# Nanobody variants against a cold shock domain protein

The target is a cold shock domain-containing protein from Actinomycetota.

Target sequence: MTERARGEGVFAGSVVSFDAAAGLGEVLRDDGQRFGFHCIEIADGTRAVEPGTPVTFGLLAKLGRYEAARITRA

Starting nanobody, numbered sequentially along the chain: QVQLVESGGGLVQAGGSLRLSCAASGFTVSSNNMYWYRQAPGKEREWVAAIQPDGGATEYADSVKGRFTISRDNAKNTVYLQMNSLKPEDTAVYYCYVYPSRDYWGQGTQVTVSA

Co-folded model of the target and the binder:
């Protein structure tokens, strides 16, 4: 698997929303910043995660913005 | 500016096939996760397929796995969705998408599958 434009480091936060039909969600990093993610970035392959779930994640740089990647339940 | 233009939709009988195209400009498809979504009348948009950067892995919604194939042609900066064994429940407007945190949606292409 090739991981282009992958952000450095691992961050902590929680899932603030997840739309199961669209497969789209948002995480809140502990510093208060929000990042969107697609369900394929949920590392255990389940493609679903409940709002409120504590997670760790990296960032991918896309079109001048960051998205959450490799989302792992903490 | 980012632009996504879908084409290739149409009317097809159940069991048939179509190939959709998404021509992208303003960014390089091979450097981004690219997605297909669809929206049936009266329903929310739902994710259908994804392709990761650089010849990367593909992922599919369970409802289309084994029937649909996402691919791309980097030289044409274009993403494809090959749809086989189509069913009436596949009837929808199909959208190409990049960035889940932005509203970069194409205008969509209608696929209608008749019984």

All structures and outcomes here are computed predictions, with no binding measured.

## 1. D54F/R102L

Problem: Describe the change in predicted affinity resulting from D54F/R102L.

Solution: Predicted affinity falls. These swaps replace charges in CDR2 and CDR3 with hydrophobic side chains. Neither this variant nor the starting design docks convincingly, so contacts cannot explain the drop. The starting design stays.

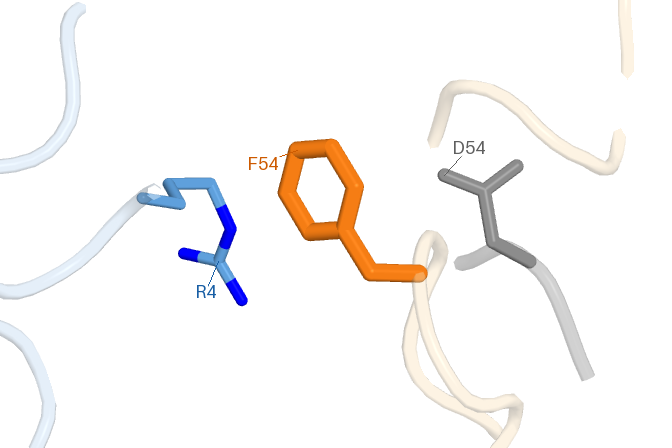
D54F near target Arg4, binders superimposed, with the old side chain in gray, the new in orange and target residues in blue. These views use one predicted model apiece and draw its polar contacts as dashes; the text follows the consensus of the predictions, so the two can differ.

## 2. Y97F

Problem: Relative to the starting design, is Y97F predicted to bind more tightly or more loosely?

Solution: Much more tightly. A well-defined complex appears, with CDR3's Phe97 resting against Leu24 on a target strand. The swap removes only a hydroxyl, which is probably costly to bury beside a leucine. This variant becomes the best design so far.

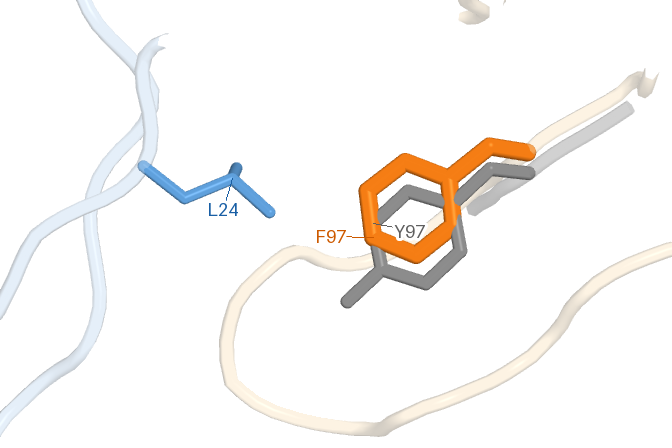
Y97F with target Leu24.

## 3. G55M/Y104R

Problem: Is G55M/Y104R predicted to gain affinity?

Solution: No, predicted affinity declines. CDR2 position 55 has no lasting contact as glycine or methionine. In CDR3, Tyr104 lies against target Leu63, a contact arginine loses, and binder Glu44 also leaves target Ala21. An aromatic ring plausibly suits that leucine better than a charge, though G55M may contribute. Both swaps are dropped.

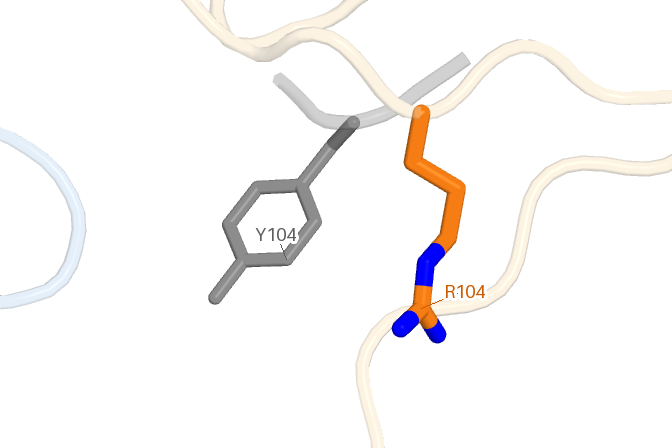
Y104R, binders superimposed, with no target residue near enough to draw.

## 4. F27N/F97Y

Problem: What happens to predicted affinity with F27N/F97Y?

Solution: It falls. In CDR1, Asn27 loses the contact Phe27 makes with target Leu63, although binder Asn32 now reaches that leucine. The restored Tyr97 only grazes target Leu24. Binder Glu44, Tyr99 and Pro100 also lose touch with target Ala21, Lys62 and Phe37, respectively. Both swaps add polarity beside leucines, so either could be responsible, and neither is kept.

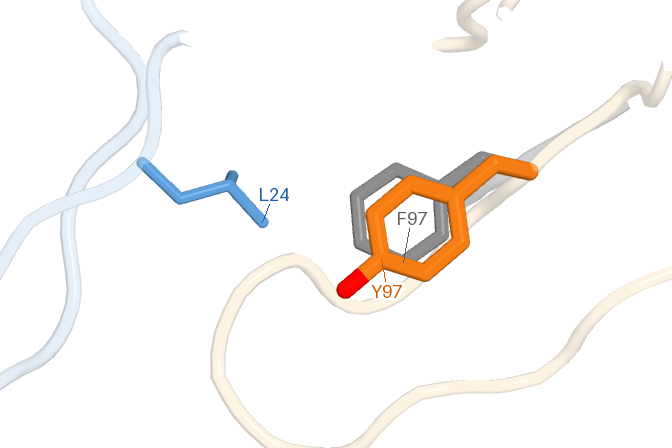
F97Y with target Leu24.

## 5. N32S

Problem: Compared with the best design so far, is N32S a tighter or a looser binder in the model?

Solution: Looser. CDR1's Asn32 brushes target Lys62, whereas the shorter serine brushes Leu63. Binder Pro100 also slips off target Leu24. A small shift in the loops may be the cause, but such faint contacts explain little. Asn32 stays.

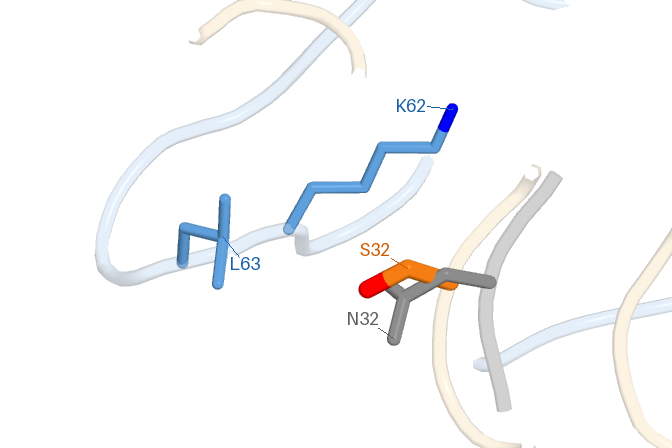
N32S with target Lys62 and Leu63.

## 6. E59K

Problem: Is E59K expected to improve affinity?

Solution: No, predicted affinity drops sharply. CDR2's Glu59 lies against target Ile40 and forms a salt bridge with Arg47 in a target loop. With lysine, the model finds no reliable binding mode. The likely reason is that attraction to Arg47 turns into repulsion. Glu59 stays.

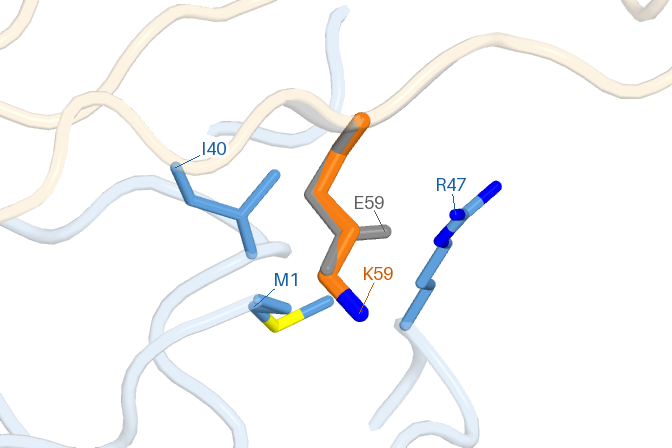
E59K with target Met1, Ile40 and Arg47, binders superimposed.

## 7. Y35F/P53R

Problem: Describe how Y35F/P53R changes predicted affinity.

Solution: It falls steeply. CDR1's Tyr35 sits against target His38, while CDR2's Pro53 has no regular partner. The variant has no dependable pose. The tyrosine hydroxyl may matter beside the polar histidine, or Arg53 may disturb its loop. The pair cannot separate these ideas and is discarded.

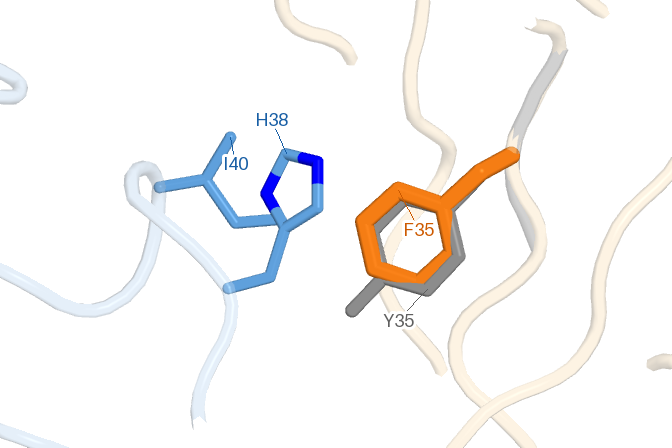
Y35F with target His38 and Ile40, binders superimposed.

## 8. Y35Q/D54K

Problem: Against the best design so far, is Y35Q/D54K predicted to be tighter or looser?

Solution: Much looser, and its placement becomes uncertain. Gln35 removes the ring that meets target His38. Lys54 reverses the charge of CDR2's Asp54, which touches target Arg4 and forms a salt bridge with it. Lost packing, repulsion or both could account for this. Neither swap is kept.

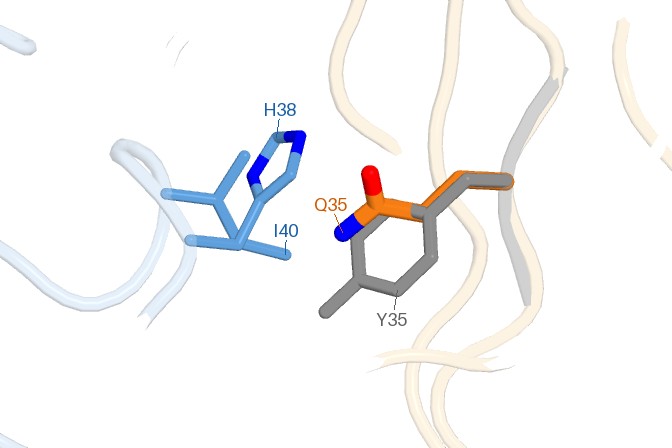
Y35Q with target His38 and Ile40, binders superimposed.

## 9. D54T/P100I

Problem: Does D54T/P100I raise predicted affinity?

Solution: No, it lowers it greatly, and no clear complex emerges. Thr54 removes the charge paired with target Arg4. In CDR3, Pro100 nestles among target Leu24, Phe37, His38 and Glu67. Isoleucine is hydrophobic too, but branched and unable to restrain the backbone as proline does, so it may fit poorly. Either swap could matter, and both are dropped.

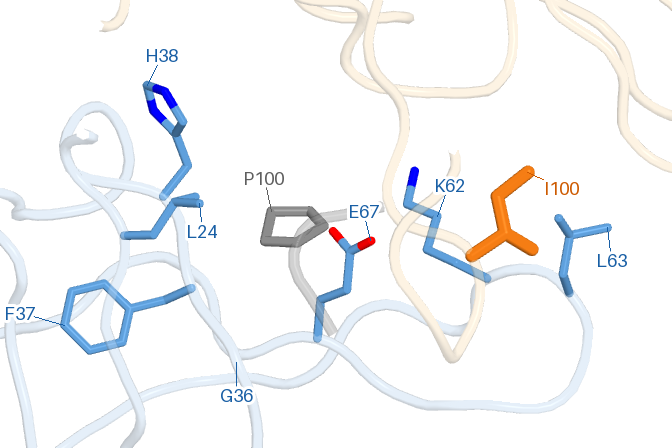
P100I with target Leu24, Phe37, His38 and Glu67 among the residues drawn, binders superimposed.

## 10. P53H/Y99L

Problem: What change in predicted affinity follows P53H/Y99L?

Solution: It holds about steady. His53 touches target Lys62 and hydrogen-bonds to it, which Pro53 does not. In CDR3, Leu99 keeps Tyr99's contacts with target Lys62, Leu63 and Glu67. Position 99 seems to accept another hydrophobic side chain, though opposing effects could be cancelling. The best design so far is unchanged.

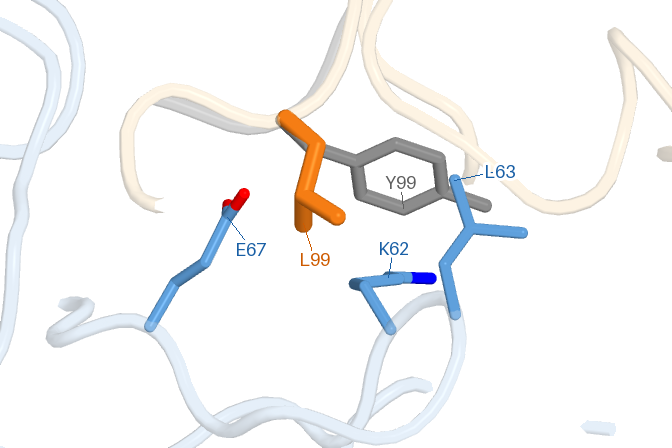
Y99L with target Lys62, Leu63 and Glu67.

## 11. P53W/G55E

Problem: Is P53W/G55E a tighter or a looser predicted binder than the best design so far?

Solution: Neither; the two are roughly level. Trp53 adds packing against target Ala5 and Lys62, while Glu55, like glycine, finds no steady partner. Extra contact from position 53 again brings no net benefit, perhaps because it lies at the interface's edge. The swaps are left behind.

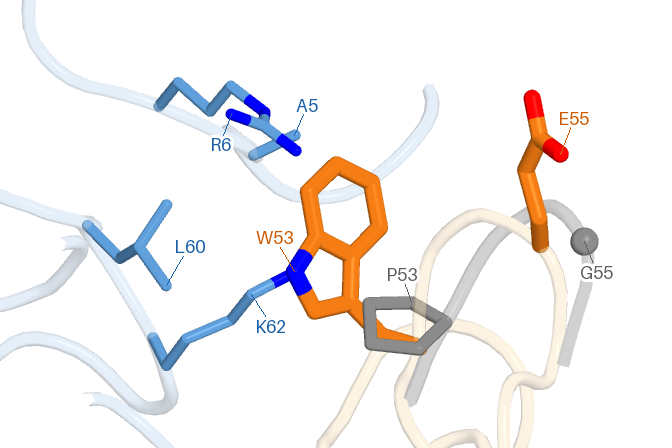
P53W/G55E with target Ala5, Arg6, Leu60 and Lys62.

## 12. Y35W/S101D

Problem: Is Y35W/S101D a gain in predicted affinity?

Solution: No, it is a large loss, with no trustworthy pose. Trp35 puts a bulkier ring where Tyr35 meets target His38. CDR3's Ser101 hydrogen-bonds to the backbone of target Tyr66, and aspartate replaces its hydroxyl with a charge that cannot donate such a bond. Either change could be at fault, and neither is kept.

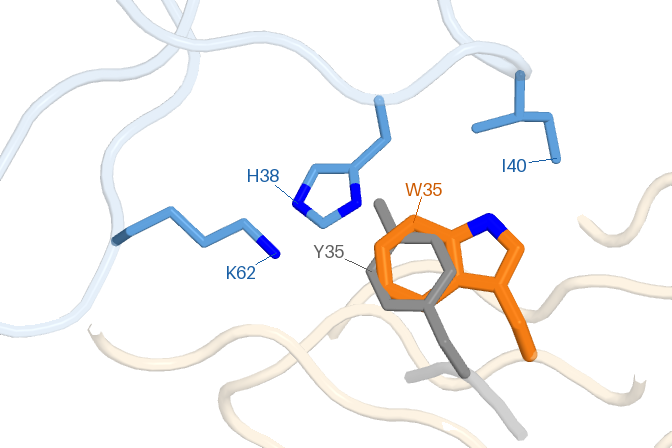
Y35W with target His38, Ile40 and Lys62.

## 13. D54T/P100L

Problem: Describe the predicted effect of D54T/P100L on affinity.

Solution: Affinity is predicted to fall sharply, and the docking is again unresolved. Leucine, like isoleucine, may be a poor match for the space proline fills beside target Phe37 and His38. However, both variants also give up the salt bridge to target Arg4, so the cause remains open. The pair is discarded.

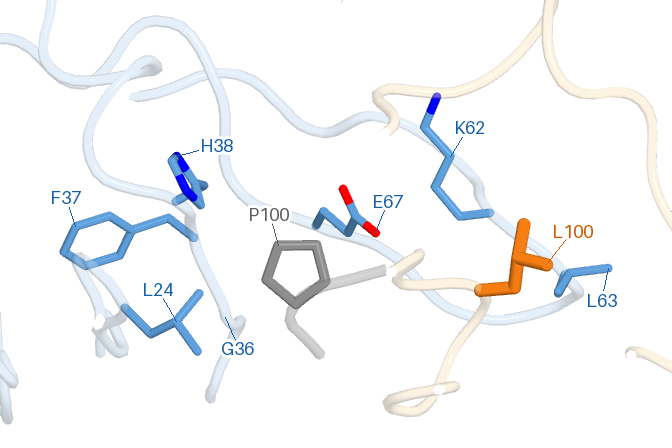
P100L with target Leu24, Phe37, His38 and Glu67 among the residues drawn, binders superimposed.

## 14. N32L/P100Y

Problem: Relative to the best design so far, does the model make N32L/P100Y tighter or looser?

Solution: Far looser, with no settled pose. Leu32 removes a polar group near target Lys62, and Tyr100 brings a large ring to proline's site beside target Phe37 and His38. Asp54 is intact here, which strengthens the suspicion that Pro100 matters, although Leu32 may contribute. Both swaps are dropped.

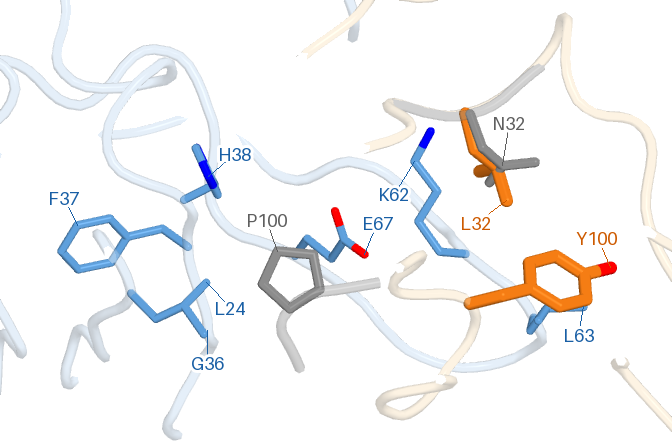
N32L/P100Y with target Phe37, His38 and Lys62 among the residues drawn, binders superimposed.

## 15. D54T/Y99F

Problem: Does the model predict an affinity gain for D54T/Y99F?

Solution: Yes, a large one. Thr54 loses contact with target Arg4, while Phe99 keeps target Lys62 and Leu63 but leaves Glu67. The interface also shifts. Binder Asn32 now hydrogen-bonds to target Lys62, and framework Tyr37 and Glu46 meet target Leu24 and Ala21, respectively. Binder Glu44 leaves Ala21, Pro100 leaves Leu24, and binder Asp62 loses its salt bridge to target Arg47.

The swaps may let the binder seat better, but neither can be credited alone. The Arg4 bridge appears dispensable here, which points further to Pro100 in the earlier D54T variants. This is the new best design so far.

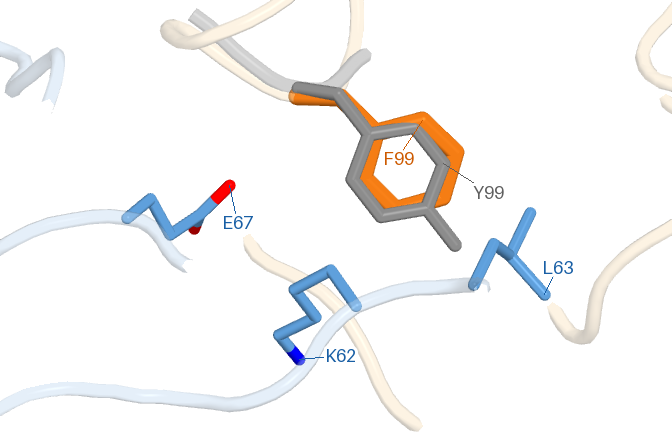
Y99F with target Lys62, Leu63 and Glu67.

## 16. Q52R/D103Q

Problem: How does predicted affinity respond to Q52R/D103Q?

Solution: It rises. CDR2's Gln52 only skims Ile40 in a short target helix. Arg52 lies against that isoleucine, hydrogen-bonds to its backbone and forms a salt bridge with target Glu41. In CDR3, Gln103 lightly touches target Leu24 where Asp103 has no lasting contact, and binder Ser101 gains packing against target Glu67. Arginine's reach and charge offer a plausible explanation, though it is not tested alone. Both swaps are kept.

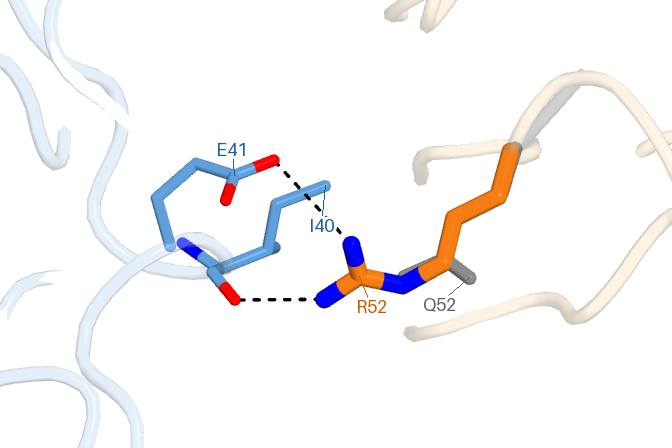
Q52R with target Ile40 and Glu41.

## What this target wants from a binder

The best design overall carries Q52R/D54T/Y97F/Y99F/D103Q, with a confidently modelled interface and far better predicted binding than the start.

Final sequence: QVQLVESGGGLVQAGGSLRLSCAASGFTVSSNNMYWYRQAPGKEREWVAAIRPTGGATEYADSVKGRFTISRDNAKNTVYLQMNSLKPEDTAVYYCFVFPSRQYWGQGTQVTVSA

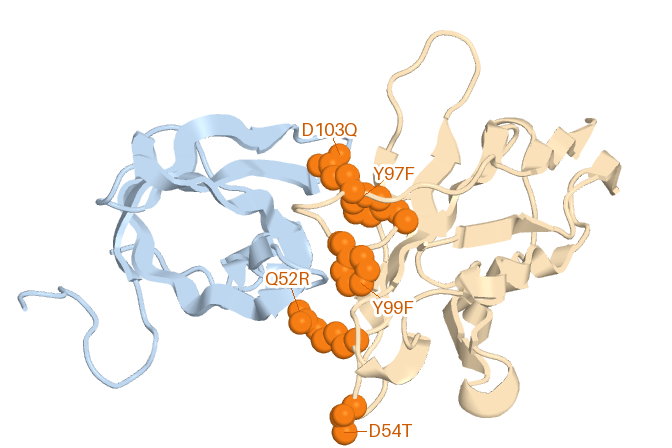
The final complex, with the target pale blue, the binder pale orange and side chains changed from the start as orange spheres.

The predictions favor hydrophobic packing from CDR3: Phe97 against target Leu24, Phe99 against Lys62 and Leu63, and Pro100 against Phe37, His38 and Glu67. Beside them, small, polar Ser101 bonds to the target backbone.

Around target His38 and Ile40, they favor aromatic Tyr35, supported by framework Tyr37 and Trp47. Complementary polar groups complete the interface, with binder Glu59 meeting target Arg47, Arg52 and Asn33 meeting Glu41, and Asn32 meeting Lys62.

They argue against tyrosine at binder position 97, lysine at 59 and serine at 32. Replacing Tyr35, Pro100 or Ser101 also looks risky, though those swaps are only tried in pairs. Added contacts from position 53 show no net predicted benefit.